The target is the ribonuclease P protein component from a Xanthomonadales bacterium.

Target sequence: MKFPRKVRLTRQTQFRDVFAKASVSRDRCFRVLGRSNQLDHSRLGLAVSKRNCRLASDRNRIKRVIRESFRHHQAVLSEKGGLDVVVLPAAASATMCNRELAASLAAHWENLSAKSRHQPEHKSRKDR

Starting binder: QGGREVMEINIEELKNEDPREAYQRLIEAVEEFDEDDDDEGDAEDRIDRAFDAFLDALDRERR

Computed backbone of the complex, before any changes:
């Protein structure tokens, strides 16, 4: 039920570090940033603007969908080491149903977990 | 299909003034942000606006 502090980004410095160097995956509903951390788990930060989502009930709904999707995908996100992730809903998010939002987020998680400027070359051990 | 794009941000590699100025605004907004304090009003809006401007500046340089 609770979104424990262990998996949250809550400090300005944590957000700043992600914005300084990250992969960005975006569509109509979300801009999603991901940056490798040095942990065995991934962390999530949210910034849901009133400008894109004016009704508080919609902001709470969108936050809930994001957190549930993140929780369900924690293993995939952390498969190659943890990611610090920031989600910024875009204007279309407020008009989308939960199923569409969840589908969008799932694709973003896959993009971030697969996308890496520096994939470890140790996987090429099969050459030996 | 491929309507979804992934791009990389690394502020150490920014060379042009437009994205650098937009990034500066974003960091100013982040310094005012406290996720635990949702009711403070404008910080999330400023982050959203500044990040849009930053991505727009980067997009103008891609092609």
């Amino acid at each position: 039920m609770k979104f424990p502090r262990k998996v949250r980004l809550t400090r300005q410095t944590q957000f700043r570090d992600v914005f300084a160097k990250a992969s960005v995956s975006r569509d109509r509903c979300f801009r999603v940033l991901g940056r490798s951390n040095q942990l065995d788990h991934s962390r999530l930060g949210l910034a849901v603007s009133k400008r894109n989502c004016r009704l508080a009930s919609d902001r709470n709904r969108i936050k809930r969908v994001i957190r549930e999707s993140f929780r369900h995908h924690q293993a995939v996100l952390s498969e190659k080491g943890g990611l610090d992730v920031v989600v910024l809903p875009a204007a279309a998010s407020a008009t989308m149903c939960n199923r569409e939002l969840a589908a969008s987020l799932a694709a973003h998680w896959e993009n971030l977990s697969a996308k890496s400027r520096h994939q470890p070359e140790h996987k090429s051990r099969k050459d030996r | 299909q491929g309507g979804r794009e992934v791009m990389e941000i690394n502020i150490e590699e920014l060379k042009n003034e437009d994205p650098r100025e937009a990034y500066q605004r974003l960091i100013e907004a982040v310094e005012e942000f406290d996720e635990d304090d949702d009711d403070e009003g404008d910080a999330e809006d400023r982050i959203d606006r500044a990040f849009d401007a930053f991505l727009d500046a980067l997009d103008r340089e891609r092609r």

All structures and outcomes here come from a prediction model, not from measurement, and real binding may differ.

## Round 1

What does I11E+I27L+D38Q do to the starting binder, the first parent?

Prediction: It binds far worse in silico, with no reliable placement. In the parent, I11 makes a backbone hydrogen bond to target A20 and rests against it, I27 meets target R16, and D38 grazes target K63. A charge beside the nonpolar A20 may be costly, but the mutations cannot be separated.

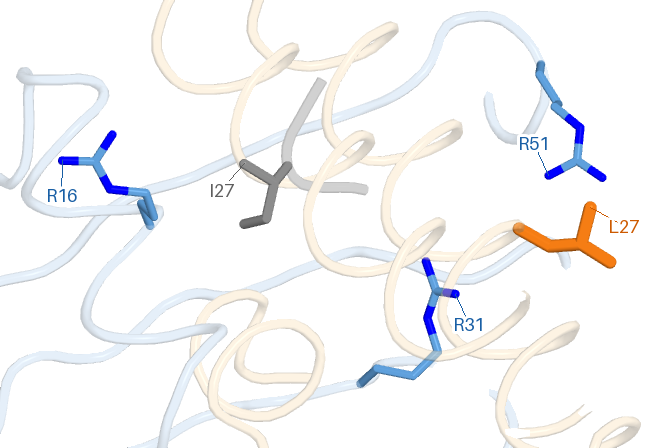
I27L, overlaid on the parent's pose, near target R16, R31 and R51, with old side chains gray, new ones orange and target residues blue throughout the close-ups. These views use one predicted model apiece and draw its polar contacts as dashes; the text counts only contacts that most of the models share.

## Round 2

How does E8Y fare in the binder's strand?

Prediction: Binding is essentially unchanged in silico, so the parent stays. E8 hydrogen-bonds to target S23 and forms a salt bridge with K115. Tyrosine instead lies against target K21 and A22, perhaps making up for the lost polar contacts.

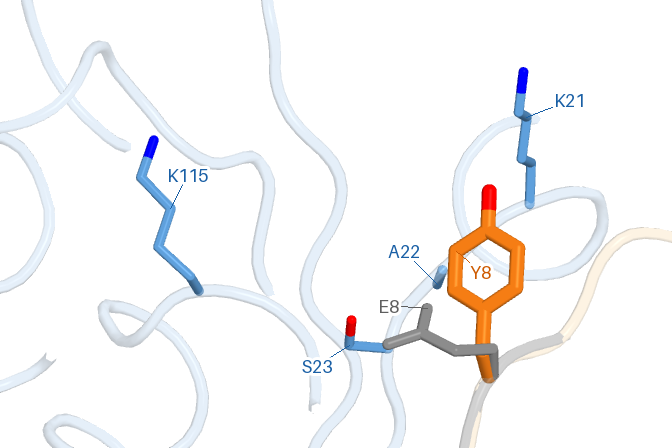
E8Y with target K21, A22, S23 and K115.

## Round 3

What follows from I47L in the second helix?

Prediction: The predicted effect is neutral, and the mutation is not kept. Isoleucine only brushes target F19 and L88, while leucine sits more fully against F19. Either nonpolar shape seems acceptable.

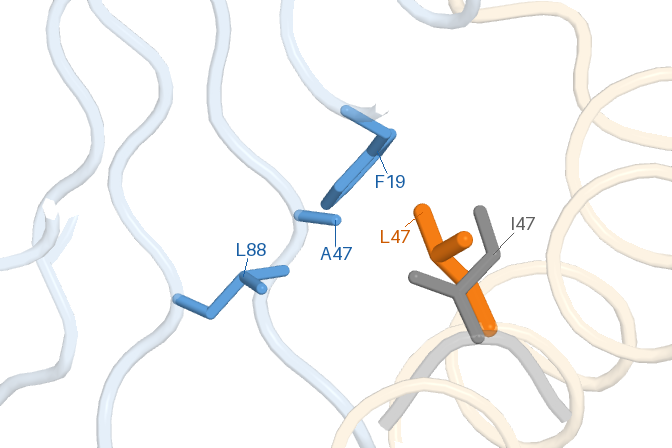
I47L with target F19, A47 and L88.

## Round 4

How does I11V+D48E+D59F compare with the parent?

Prediction: It underperforms in silico and is dropped. V11 preserves the contacts with target A20. E48 keeps the salt bridges to target R31 and R51 and adds a hydrogen bond to S49. In the second helix, F59 gives up the salt bridge to target R26, a plausible but unisolated cause.

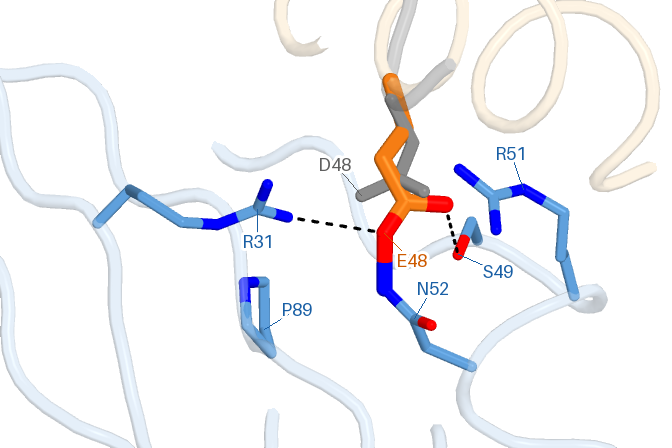
D48E with target R31, S49, R51 and N52.

## Round 5

What happens with I9P+R49H+L55V?

Prediction: The variant is predicted to bind far worse, and its position is uncertain. Parent I9 pairs its backbone with target A22 and touches V24. Proline lacks an amide hydrogen, so it may break this strand pairing. The mutations at R49, beside target R51, and L55, skimming target R26 and R31, could also contribute.

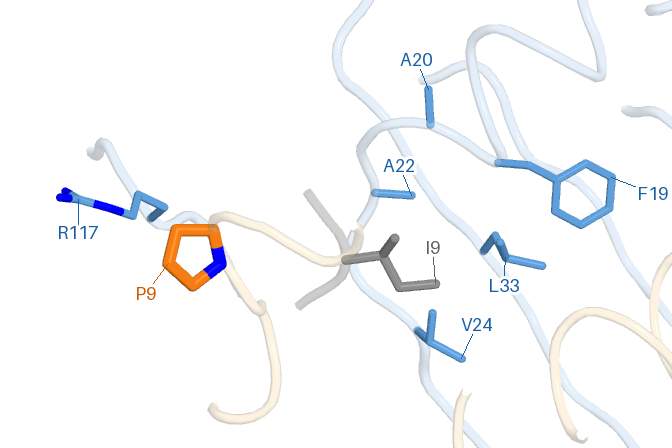
I9P, overlaid on the parent's pose, near target A20, A22 and V24.

## Round 6

What is the effect of M7F+G41L+I47W?

Prediction: The predicted effect is negative, so the parent remains. F7 keeps the backbone bond to target V24 and reaches R26, L41 stays marginal at target K50, and W47 meets target F15 and F19. However, binder F33 loses target F15 and binder E44 loses target V48, suggesting that the added bulk displaces neighbors.

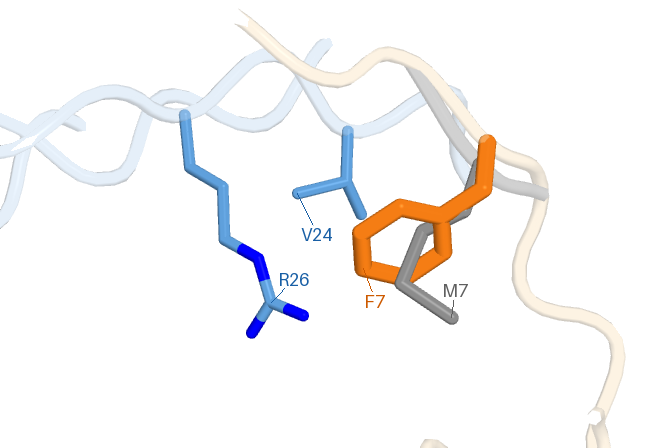
M7F with target V24 and R26.

## Round 7

Where does D34W+I47W+D52G lead?

Prediction: It underperforms badly in silico, without a dependable pose. Parent D34 has no lasting target contact, whereas D52 forms salt bridges with target R31 and R51. Glycine removes that charge and can loosen a helix. W47 still allowed a pose in round 6, which casts suspicion on the other mutations or the combination.

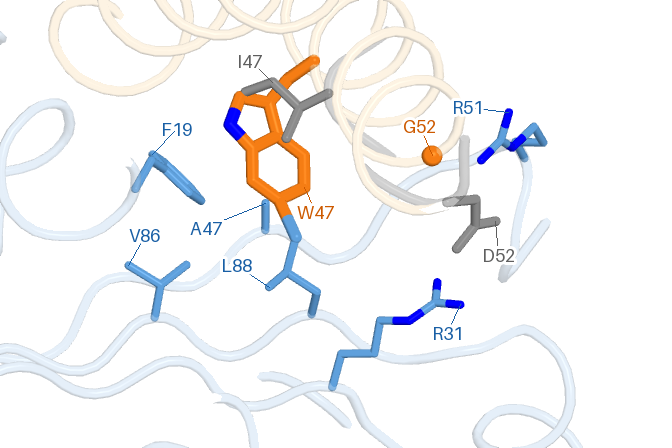
I47W and D52G with target F19, R31, R51 and L88.

## Round 8

What does L26F+F33W+R49Q bring?

Prediction: The design is predicted to bind far worse, in a different pose. Binder residue 26 moves from target F19 to F15, residue 33 from target Q12 and F15 to F3 and R8, and residue 49 from target R51 to K50. The larger rings may not fit the original arrangement, and removing the like charge beside R51 does not rescue the variant.

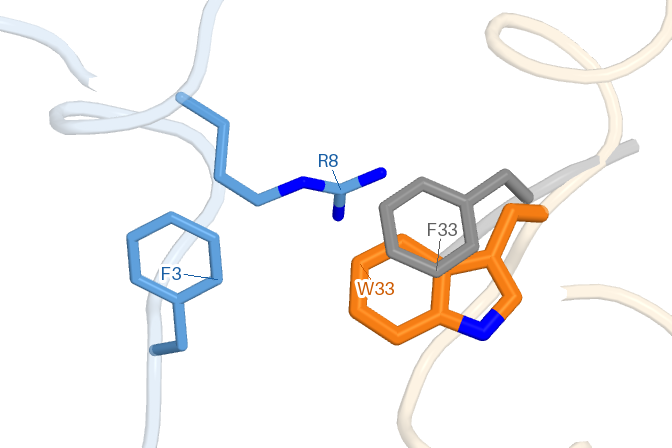
F33W with target F3 and R8, the old binder overlaid on the new pose.

## Round 9

How does I11L+F33T+D45Q perform?

Prediction: The predicted effect is strongly negative, with no trustworthy complex. Besides altering the contact with target A20, these mutations remove the ring resting on target F15 and neutralize D45, which hydrogen-bonds to the backbone of target K50 and R51. Any of these could matter.

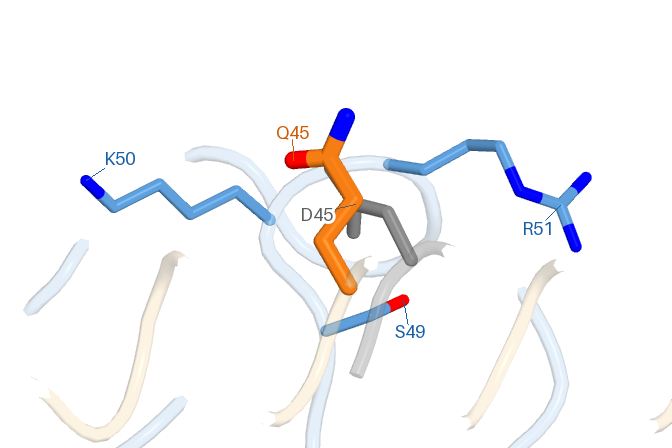
D45Q with target S49, K50 and R51.

## Round 10

What does E8D change?

Prediction: The variant matches the parent in silico and is not adopted. The shorter acid retains the hydrogen bond to target S23 and the salt bridge with K115. Together with E8Y, this suggests a tolerant position.

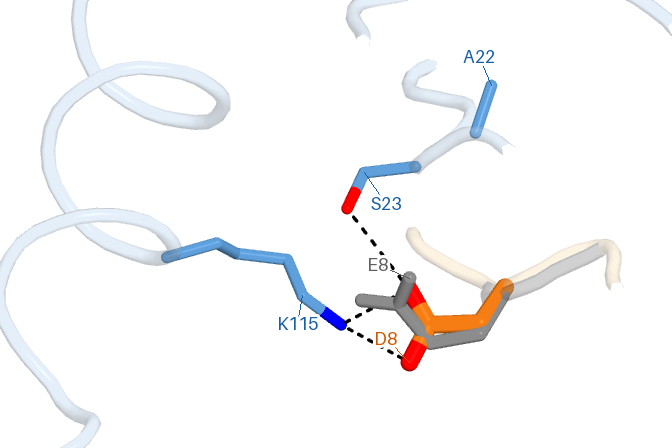
E8D with target A22, S23 and K115.

## Round 11

What about E35N, in the loop between the helices?

Prediction: It is predicted to bind about as well, leaving the parent in place. E35 only skims target L9, T10 and L46. Asparagine hydrogen-bonds to the backbone of target L9 and meets T10 and F15, yet these contacts bring no clear gain.

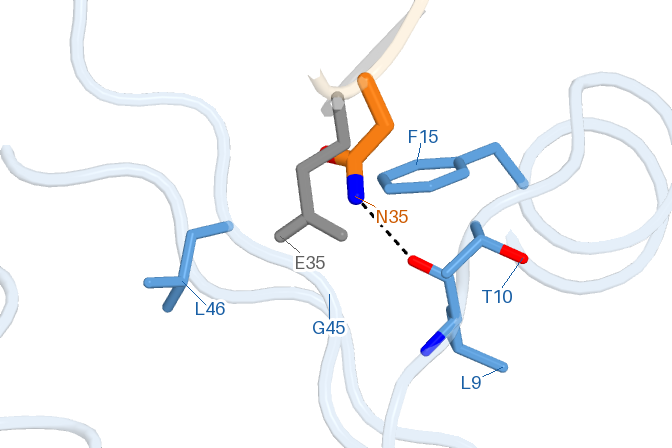
E35N with target L9, T10, F15 and L46.

## Round 12

What comes of V30K+D45S+D48E?

Prediction: Binding is far worse in silico, and no pose is convincing. Parent V30, in the first helix, nestles against target Q12, F15 and F19, a largely nonpolar patch that probably disfavors lysine. Serine may not reproduce the bonds from D45 to target K50 and R51. E48 kept its salt bridges in round 4, making it a weaker suspect.

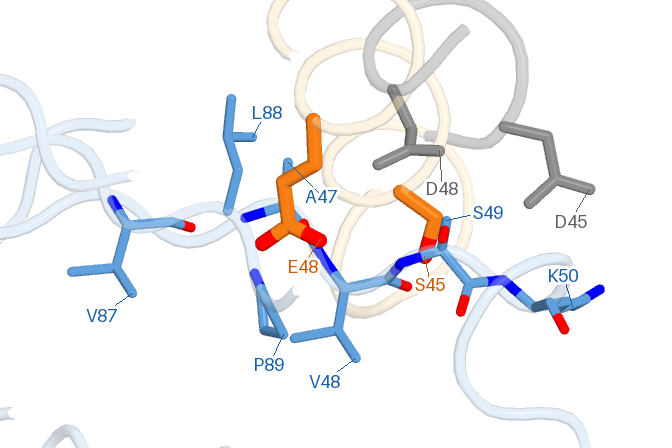
D48E and D45S, overlaid on the parent's pose, near target V48, S49 and K50.

## Round 13

How does R4M+E5Q+F51H compare?

Prediction: It outperforms the parent in silico and replaces it. M4 keeps the contacts with target D27, A107 and H108, while Q5 adds a hydrogen bond to target R26 alongside its backbone pairing. In the second helix, H51 still meets target F19, L33 and L88, and now hydrogen-bonds to R31.

Binder D45 and D48 gain hydrogen bonds to target S49 and R31, respectively. These polar gains may outweigh lost side-chain contacts with target V24 and K115, though no mutation earns individual credit.

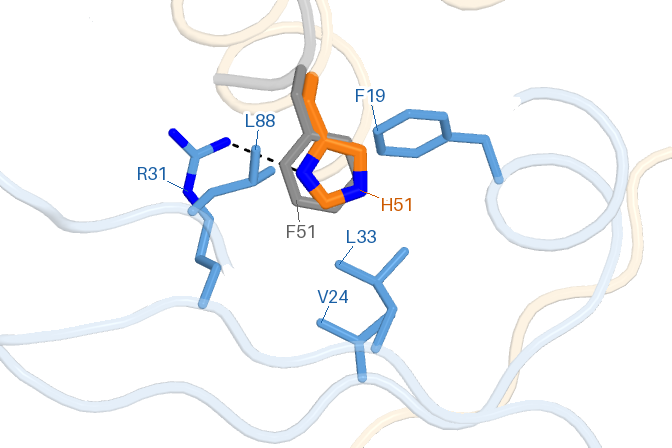
F51H with target F19, V24, R31, L33 and L88.

## Round 14

What does M7Q do to this parent?

Prediction: It is predicted to bind worse and is discarded. Glutamine keeps the backbone bond to target V24 and adds a hydrogen bond to R26. Farther away, binder E35, D38 and D48 lose contacts with target F15, K63 and R31, respectively. The local contacts do not explain the decline.

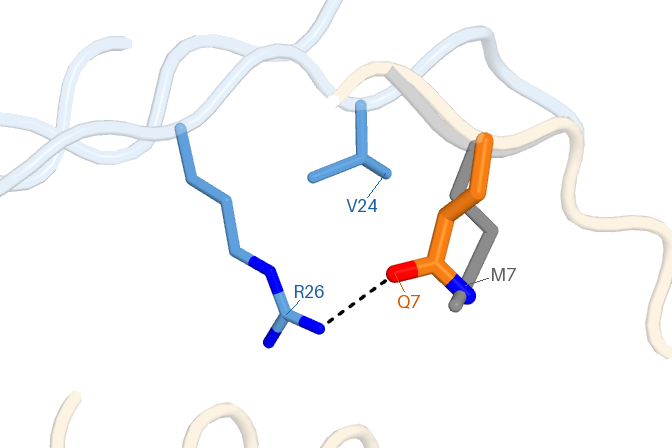
M7Q with target V24 and R26.

## Round 15

What results from V6A+E8Q+L55S?

Prediction: The predicted effect is severely negative, leaving the placement unresolved. Parent V6 lies against target S25 and N111, and L55 against target R26 and R31, so smaller side chains may leave gaps. E8, bonded to target S23, tolerated earlier mutations and seems a less likely cause.

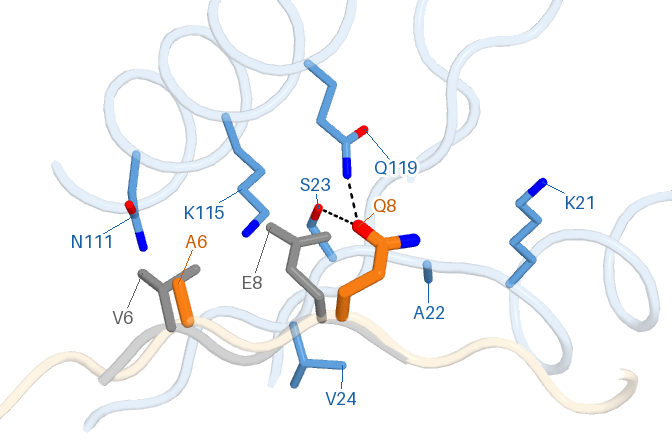
E8Q and V6A with target S23, N111 and K115.

## Round 16

What is the effect of E35I?

Prediction: It is predicted to bind better and is kept. Glutamate touches target F15 in this parent, whereas isoleucine spreads across T10, R11, Q12 and F15. Binder V6 and I9 also regain target K115 and V24, respectively. Since asparagine was neutral on the earlier parent, nonpolar coverage may matter more here than a hydrogen bond.

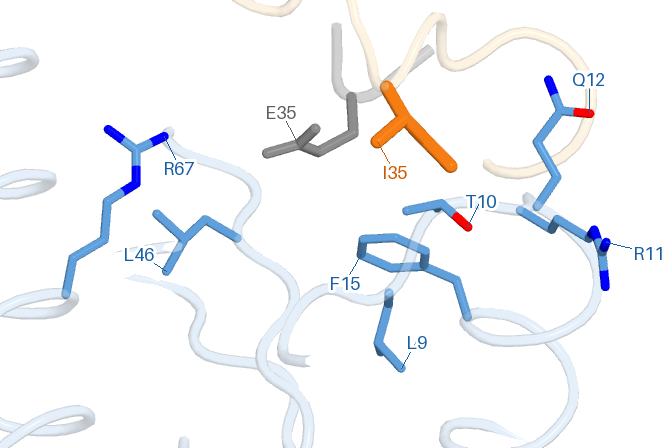
E35I with target T10, R11, Q12 and F15.

## What the predictions favor

The best design carries R4M+E5Q+E35I+F51H and is predicted to bind better than the start, with a confidently modelled interface.

Final binder: QGGMQVMEINIEELKNEDPREAYQRLIEAVEEFDIDDDDEGDAEDRIDRAHDAFLDALDRERR

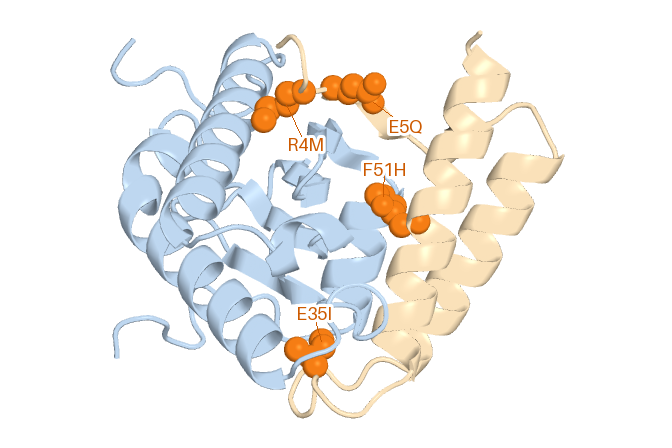
The final complex, with the target pale blue, the binder pale orange and mutated side chains as orange spheres.

The predictions favor a binder whose residues 5, 7, 9 and 11 pair their backbone with target R26, V24, A22 and A20. Methionine is preferred to glutamine at binder position 7, while position 8 accepts either acid or tyrosine.

Around target F15 and F19, the favored side chains are hydrophobic: binder Y23, L26, V30, F33, I47 and especially I35, the only gain traced to a single mutation. Binder H51 can both cover this nonpolar surface and hydrogen-bond to target R31. The target's polar and basic surface suits acids, with binder D45 at S49 through R51, D48 at R31 and D59 at R26.

The changes to avoid are proline in the strand, charge or extra bulk at the hydrophobic contacts, shrinking binder V6 or L55, and removing the second helix's acids. These warnings are inferences, since each comes from mutations tested in combination.